Nanobody interface review: a Thermococci MIP18 family-like protein

The target is a MIP18 family-like domain-containing protein from Thermococci.

Target sequence: MGRREILELLKSVKNPFTDMDIVSEGLVTKVEVDEVENKVRIYVAFARHTPPHPFVMAVNWPLQAKIVRDMVKVLEDKVGYLEILDDTTLQRYYPLNDEE

Starting nanobody, numbered sequentially along the chain: QLQLVESGGGLVQAGGSLRLSCTASGSTAAMGWFRQGPGKEREFVAVIIVRDGLIYYVDSVKGRFTISRDNAKNTLYLQMNSLKSEDTAVYYCAAISRSDLYYEYWGKGTRVTVSS

A model of the two together, with the target as the first chain:
Amino acid sequence: MGRREILELLKSVKNPFTDMDIVSEGLVTKVEVDEVENKVRIYVAFARHTPPHPFVMAVNWPLQAKIVRDMVKVLEDKVGYLEILDDTTLQRYYPLNDEE
Amino acid sequence: QLQLVESGGGLVQAGGSLRLSCTASGSTAAMGWFRQGPGKEREFVAVIIVRDGLIYYVDSVKGRFTISRDNAKNTLYLQMNSLKSEDTAVYYCAAISRSDLYYEYWGKGTRVTVSS
């Protein structure tokens, strides 16, 4: 699956705060595809759009978690490995852990 | 500039109920409540995302507090039931305006005192 097809699937994911899809809003800033290893890495502009203000953080953390879950839903059956990272801090939003 | 005015604070006995209100002067993208108890830092209580109605609570108030909003009046409510002495705090309304999604606004707070 190529970069264009991944971006089209991600356009079905909306930011409930802005009512825009996350691609058109500019939250998805980079998509890396390794077709040999069947790996996809997606970078999101969460941290640089979340200034360190208490209420902005309290609003955005659950929203970002929901957006990540929705991204995983539209992609999980279509790619072999999926990572979702912050485009600035490189914090990993998905997968969160090996569960062990 | 978005302005927020809280009301409804007061003195109440443990086990009692109180409803807080917060009216915003303009359109909001999110509204919520924080509180600051004596000698404590300000802590998150609850938030509503205005468009989708997504609601999130801190664990310590789940099942006892209910956040709601009257969209026509730009008014946020916090219904507080089964109040405990640890709920004693100044309660602050917070909001993000629809026109400035990365800047938060605060009310002056309303005091809630829960007597045992």

Every structure and binding outcome here comes from computation, not experiment.

The first candidate is G32L+Y102F+E104W. The binder's Gly32 grazes target Phe55, its Tyr102 rests on target His49 and Pro51, and its Glu104 touches target His53 and hydrogen-bonds to the Phe55 and Val56 backbone. For predicted binding, the combination is strongly detrimental. No reliable binding arrangement emerges, possibly because tryptophan cannot accept glutamate's hydrogen bonds.

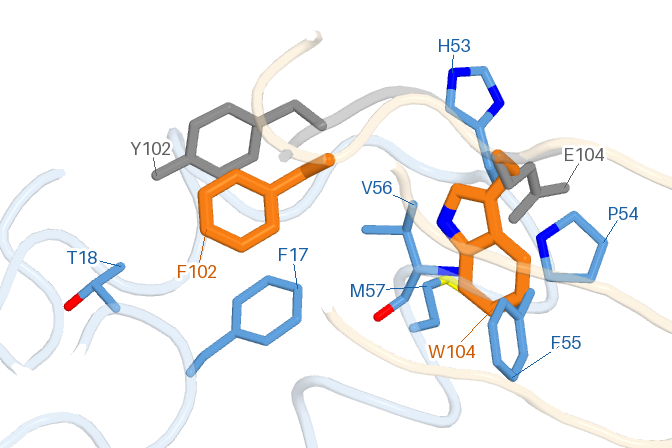
E104W and Y102F overlaid on the earlier pose near target His53, Phe55 and Val56, with old side chains gray, new ones orange and target residues blue. Here and below, any dashes link polar atoms that lie close in one sampled model; a bond that most other predictions lack is treated as absent in the text.

R51Y+L101V+E104W changes the binder's salt bridge to target Asp19, its contact with Phe17 and its backbone-bonding glutamate. The variant shows greatly reduced predicted binding. Its placement is uncertain, and the recurring Trp104 is a plausible cause.

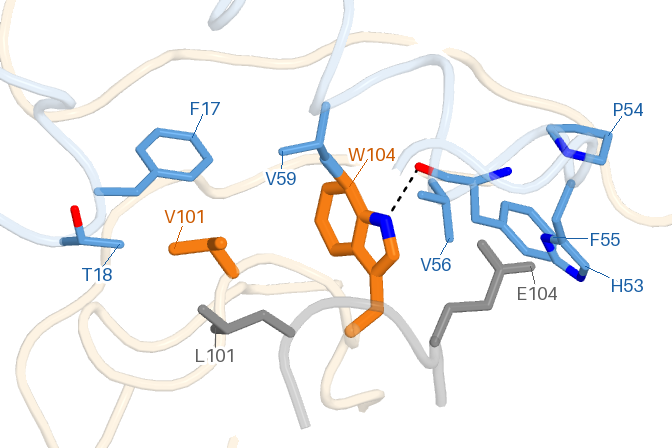
E104W and L101V near target Phe17, His53 and Phe55.

A29M+A95L+R98M replaces an alanine lying against target Phe17 and two residues that brush target Phe55 and Phe17, respectively. As a result, expected affinity falls sharply. No dependable complex is modelled; perhaps the larger replacements for alanine crowd those rings.

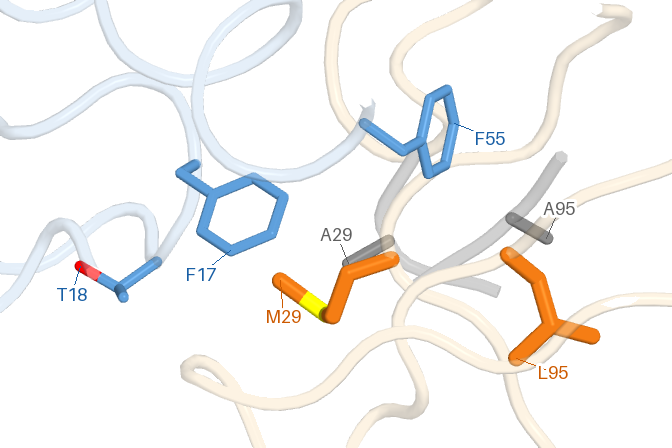
A29M and A95L near target Phe17, Thr18 and Phe55.

G32L+V47I+Y102F alters two binder residues beside target Phe55 and the tyrosine on target His49 and Pro51. Against the working design, still the starting sequence, the modelled hold is looser. The new contacts are unresolved, though extra bulk around Phe55 may be responsible.

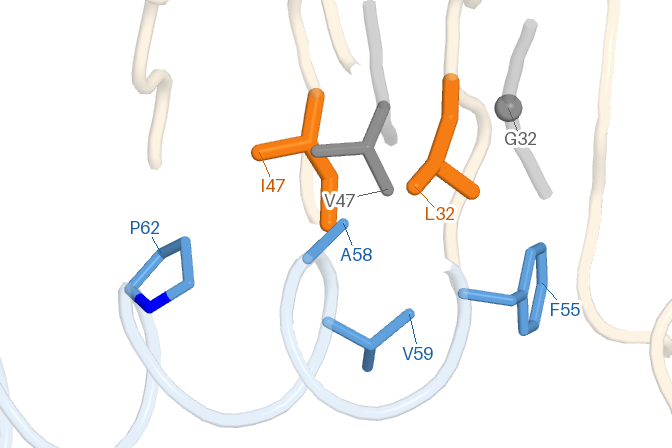
V47I and G32L near target Phe55, Ala58 and Val59.

Next comes A29V+A94M+I96L. The two alanines meet target Phe17 and Phe55, respectively, while binder Ile96 spans both rings plus target Val56 and Val59. Predicted recognition is much poorer. The binder finds no clear position, suggesting that shape matters here as well as hydrophobicity.

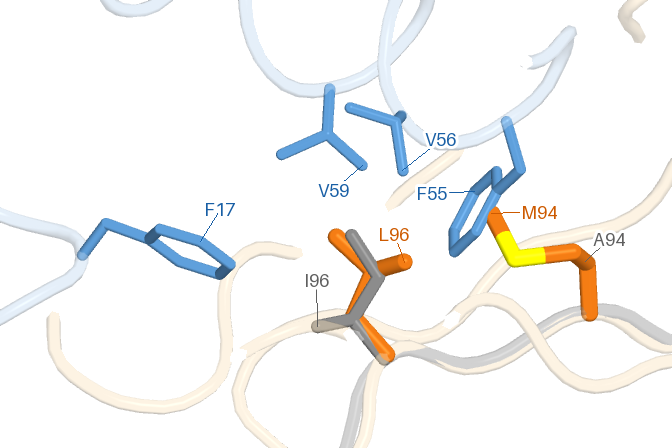
I96L and A94M overlaid on the earlier pose near target Phe17, Phe55 and Val59.

R51S+Y102E+E104V replaces the binder's partners for target Asp19, for His49 and Pro51, and for the Phe55 and Val56 backbone. For computed binding, the set is highly detrimental. The contacts cannot be trusted, but valine's side chain cannot hydrogen-bond, which again casts suspicion on position 104.

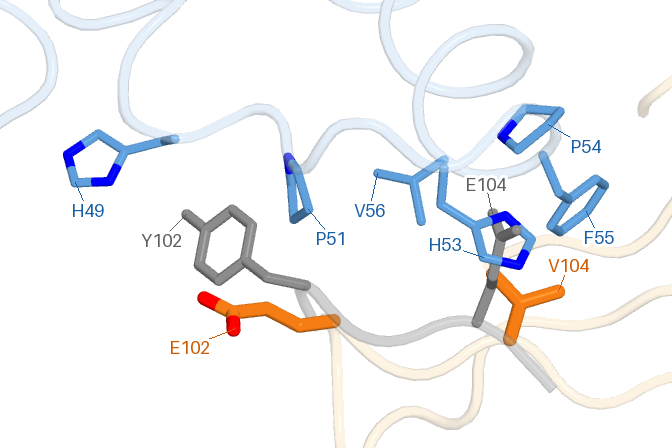
E104V and Y102E near target His49, Pro51 and Phe55.

In D52A+R98L+E104D, the outgoing aspartate touches target Pro16, the arginine skims target Phe17, and the glutamate bonds to the target backbone. The variant shows improved predicted binding and becomes the working design. Binder Ala52 still meets Pro16, while Leu98 makes no consistent contact. Binder Asp104 keeps the bond to target Phe55 and touches Val56 without bonding to it. Binder Tyr103 and Trp106 now reach target His53 and Pro54, respectively. The shorter acid may draw this stretch closer while accepting a bond from an exposed amide at the start of the target helix, though no swap is tested alone.

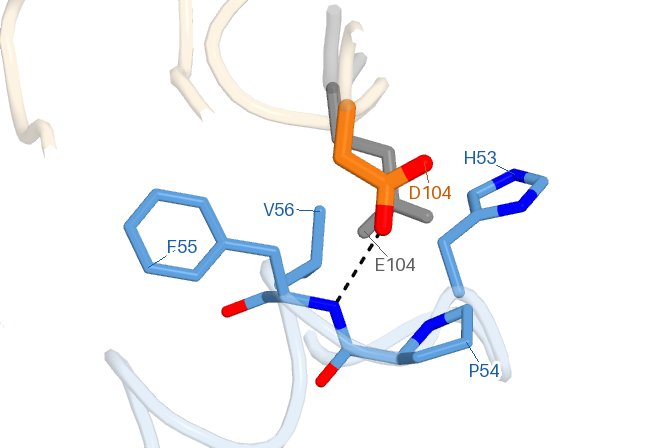
E104D near target His53, Pro54, Phe55 and Val56.

R51N+Y103Q+D104V replaces an arginine that now bonds to the target's Thr18 backbone and touches Asp19, the tyrosine on target His53, and the new aspartate. As a result, predicted affinity drops steeply. No convincing pose remains, plausibly because both the acid and its neighboring ring are gone.

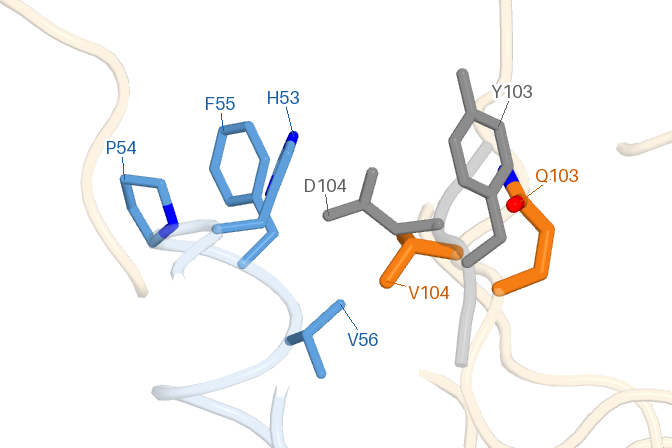
D104V and Y103Q near target His53, Phe55 and Val56.

R51L+Y56L+Y102V changes that same arginine and two tyrosines, one on target Pro62 and one on target His49 and Pro51. Compared with the working design, the computed hold is looser. The replacements touch target Thr18, Pro62 and Pro51, respectively, but the Thr18 bond and the Asp19 and His49 contacts disappear. Binder Phe34 also leaves target Pro54, and binder Phe44 leaves target Ala58. The smaller aliphatic side chains probably cover the interface's edges less well.

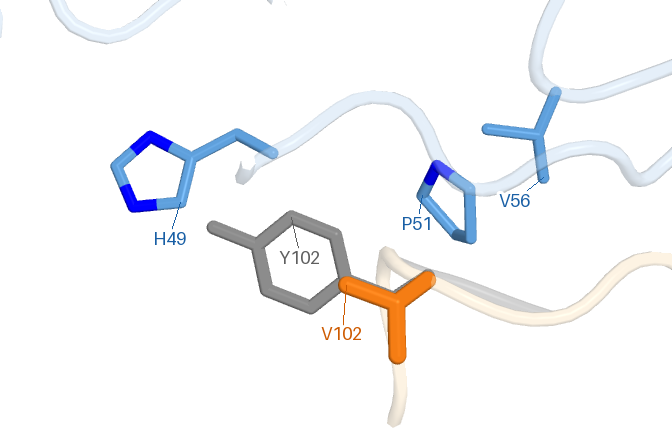
Y102V near target His49, Pro51 and Val56.

I96R+Y102G+D104N swaps the isoleucine between target Phe17 and Phe55, the tyrosine on target His49 and Pro51, and the backbone-bonding aspartate. Modelled recognition is far poorer. The geometry is undetermined, but burying arginine's charge among hydrophobic residues is a likely cost.

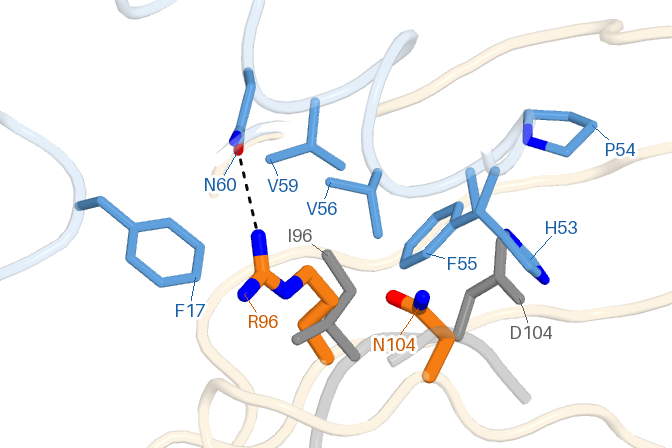
I96R and D104N near target Phe17, Phe55 and Val59.

G32L+I49W+A52M enlarges the glycine beside target Phe55, the isoleucine on target Phe17, Val59 and Leu63, and the alanine on target Pro16. For expected binding, this is severely detrimental. The binder cannot be placed reliably, perhaps because the added volume holds the surfaces apart.

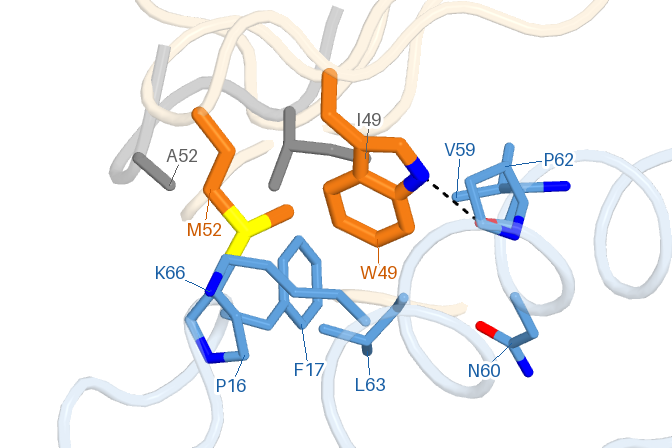
I49W and A52M near target Pro16, Phe17 and Leu63.

G32Y+L54A+Y103K changes that glycine again, the leucine against target Pro16 and Lys66, and the tyrosine on target His53. The variant shows much weaker predicted binding. There is no settled complex to inspect, though a tyrosine at binder position 32 could take space that target Phe55 needs.

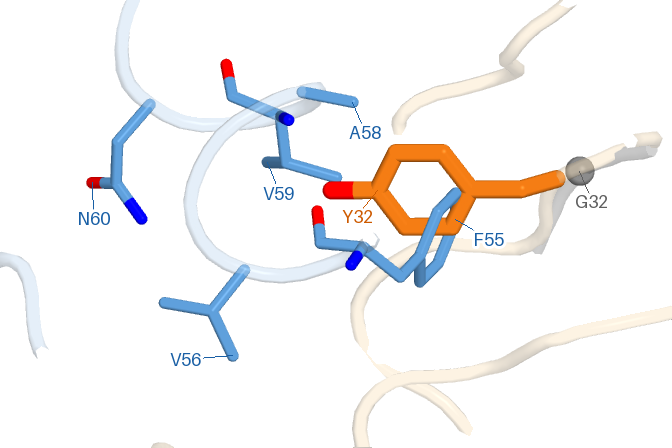
G32Y overlaid on the earlier pose near target Phe55, Ala58 and Val59.

V47L+I49V+L54F exchanges the valine on target Phe55, the isoleucine on target Phe17, Val59 and Leu63, and the leucine on target Pro16 and Lys66. As a result, predicted affinity increases, and all three swaps carry forward. Binder Leu47 extends to target Ala58 and Val59 while keeping Phe55. Binder Val49 gives up Val59, and its neighbor Phe54 shifts to target Pro62 and Leu63. Moving bulk from position 49 to 47 may fit the helix better.

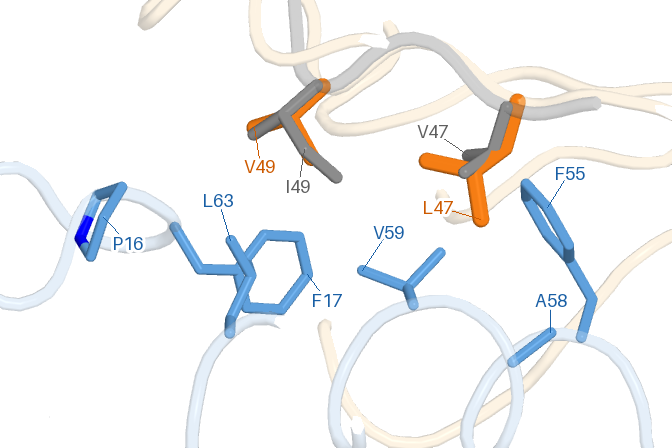
I49V and V47L near target Phe17, Phe55, Ala58 and Val59.

L47R+Y103F+D104K replaces that helix-facing leucine, the tyrosine on target His53 and the aspartate bonded to target Phe55. Against the working design, the predicted hold is far looser. No credible arrangement appears; positive charges probably suit neither the hydrophobic helix face nor the amides at its start.

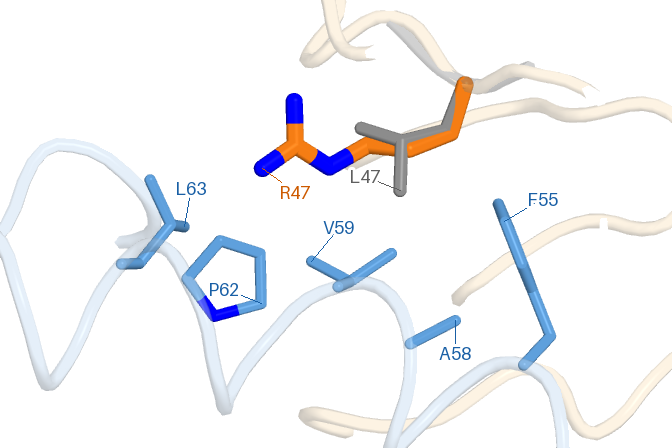
L47R overlaid on the earlier pose near target Phe55, Ala58 and Val59.

A30S+V49P+L101P changes the alanine on target Phe55 and Val59, the valine on target Phe17 and Leu63, and a leucine also on Phe17. Computed recognition is much poorer. The binding mode is unclear, but the prolines may distort the binder's backbone, and serine brings a hydroxyl to a nonpolar site.

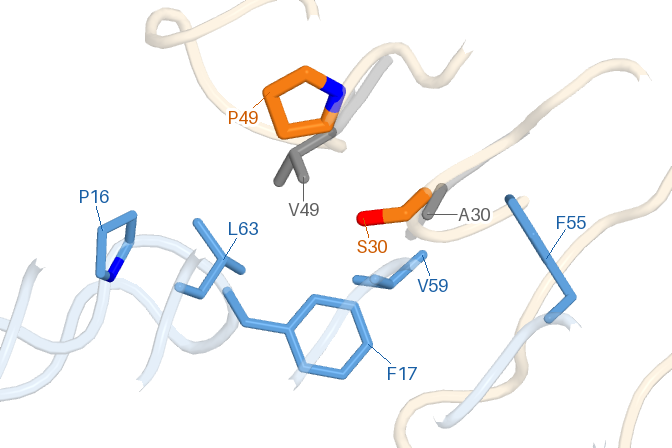
A30S and V49P overlaid on the earlier pose near target Phe17, Phe55 and Val59.

F54L+S97P+Y102E replaces the phenylalanine on target Pro62 and Leu63, a serine with no regular target partner, and the tyrosine on target His49 and Pro51. For predicted binding, the set is beneficial, and it enters the working design. Binder Leu54 returns to target Pro16 and Lys66, while binder Glu102 keeps the tyrosine's contacts and adds a hydrogen bond to target His49. Binder Tyr56 gains target Pro62 and Leu63, and Asp104 bonds to the target's Val56 backbone, although binder Phe34 loses target Pro54. The added bonds may help, and binder Pro97, still without a lasting contact, could stiffen its loop. Glu102's earlier poor showing may reflect the accompanying E104V.

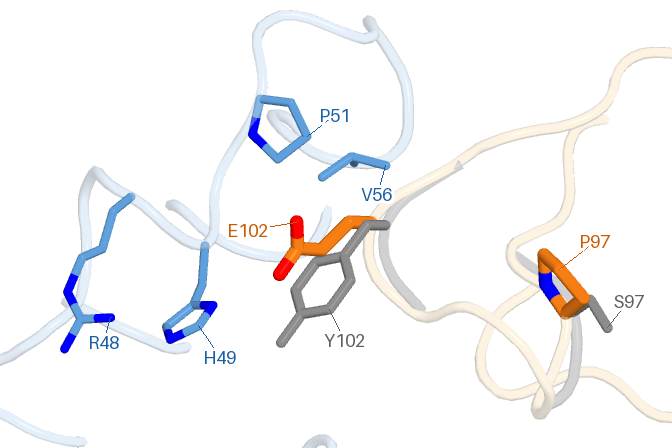
Y102E and S97P near target Arg48, His49 and Pro51.

L47V+A52G+E102Y changes the leucine on target Phe55, Ala58 and Val59, the alanine on target Pro16, and the glutamate bonded to target His49. As a result, expected affinity decreases greatly. Binder Val47 reaches only Phe55, Gly52 scarcely meets Pro16, and Tyr102 touches His49 and Pro51 without the bond. Binder Phe44 gains target Ala58, but binder Tyr56 loses target Leu63. Thinner packing and the missing bond probably share the blame.

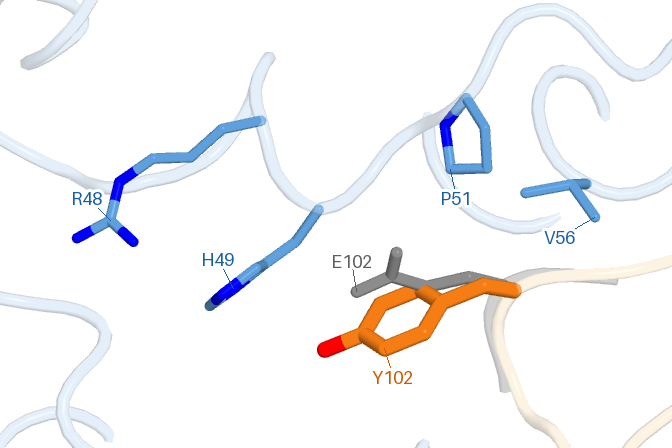
E102Y near target Arg48, His49 and Pro51.

The best design overall carries V47L+I49V+D52A+S97P+R98L+Y102E+E104D, with position 54 back at leucine. It is predicted to bind far better than the start, with moderate confidence in the modelled interface.

Final sequence: QLQLVESGGGLVQAGGSLRLSCTASGSTAAMGWFRQGPGKEREFVALIVVRAGLIYYVDSVKGRFTISRDNAKNTLYLQMNSLKSEDTAVYYCAAIPLSDLEYDYWGKGTRVTVSS

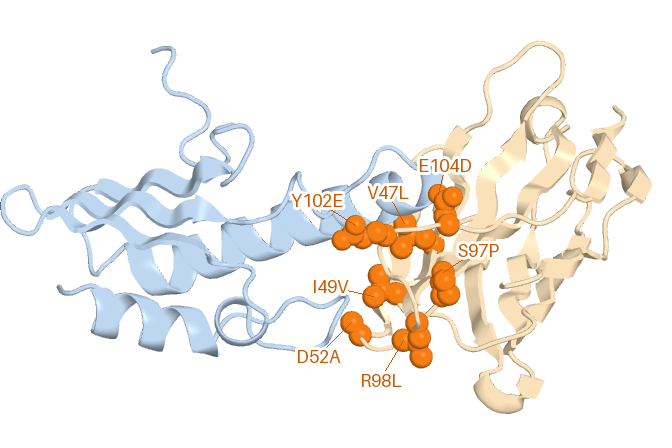
The whole final complex, with the target pale blue, the binder pale orange and side chains that differ from the start as orange spheres.

The predictions favor a closely fitted hydrophobic surface around target Phe17, Phe55 and Val59. On the binder, Ile96 spans all three, supported by small alanines at 29, 30 and 94, aliphatic Leu47, Val49 and Leu101, and aromatic Phe34 and Trp106. At the rim, binder Ala52 and Leu54 cover target Pro16, binder Tyr56 covers target Pro62 and Leu63, and binder Tyr103 meets target His53.

They also favor two acids on the binder: aspartate at 104 for the target's Phe55 and Val56 backbone, and glutamate at 102 for target His49. The starting salt bridge to target Asp19 appears dispensable. They disfavor candidates that remove the acid at 104, enlarge Gly32 or the alanines at 29, 30 and 94, put arginine at 47 or 96, or put tryptophan or proline at 49. Because every candidate combines swaps, each of these single-position preferences remains an inference.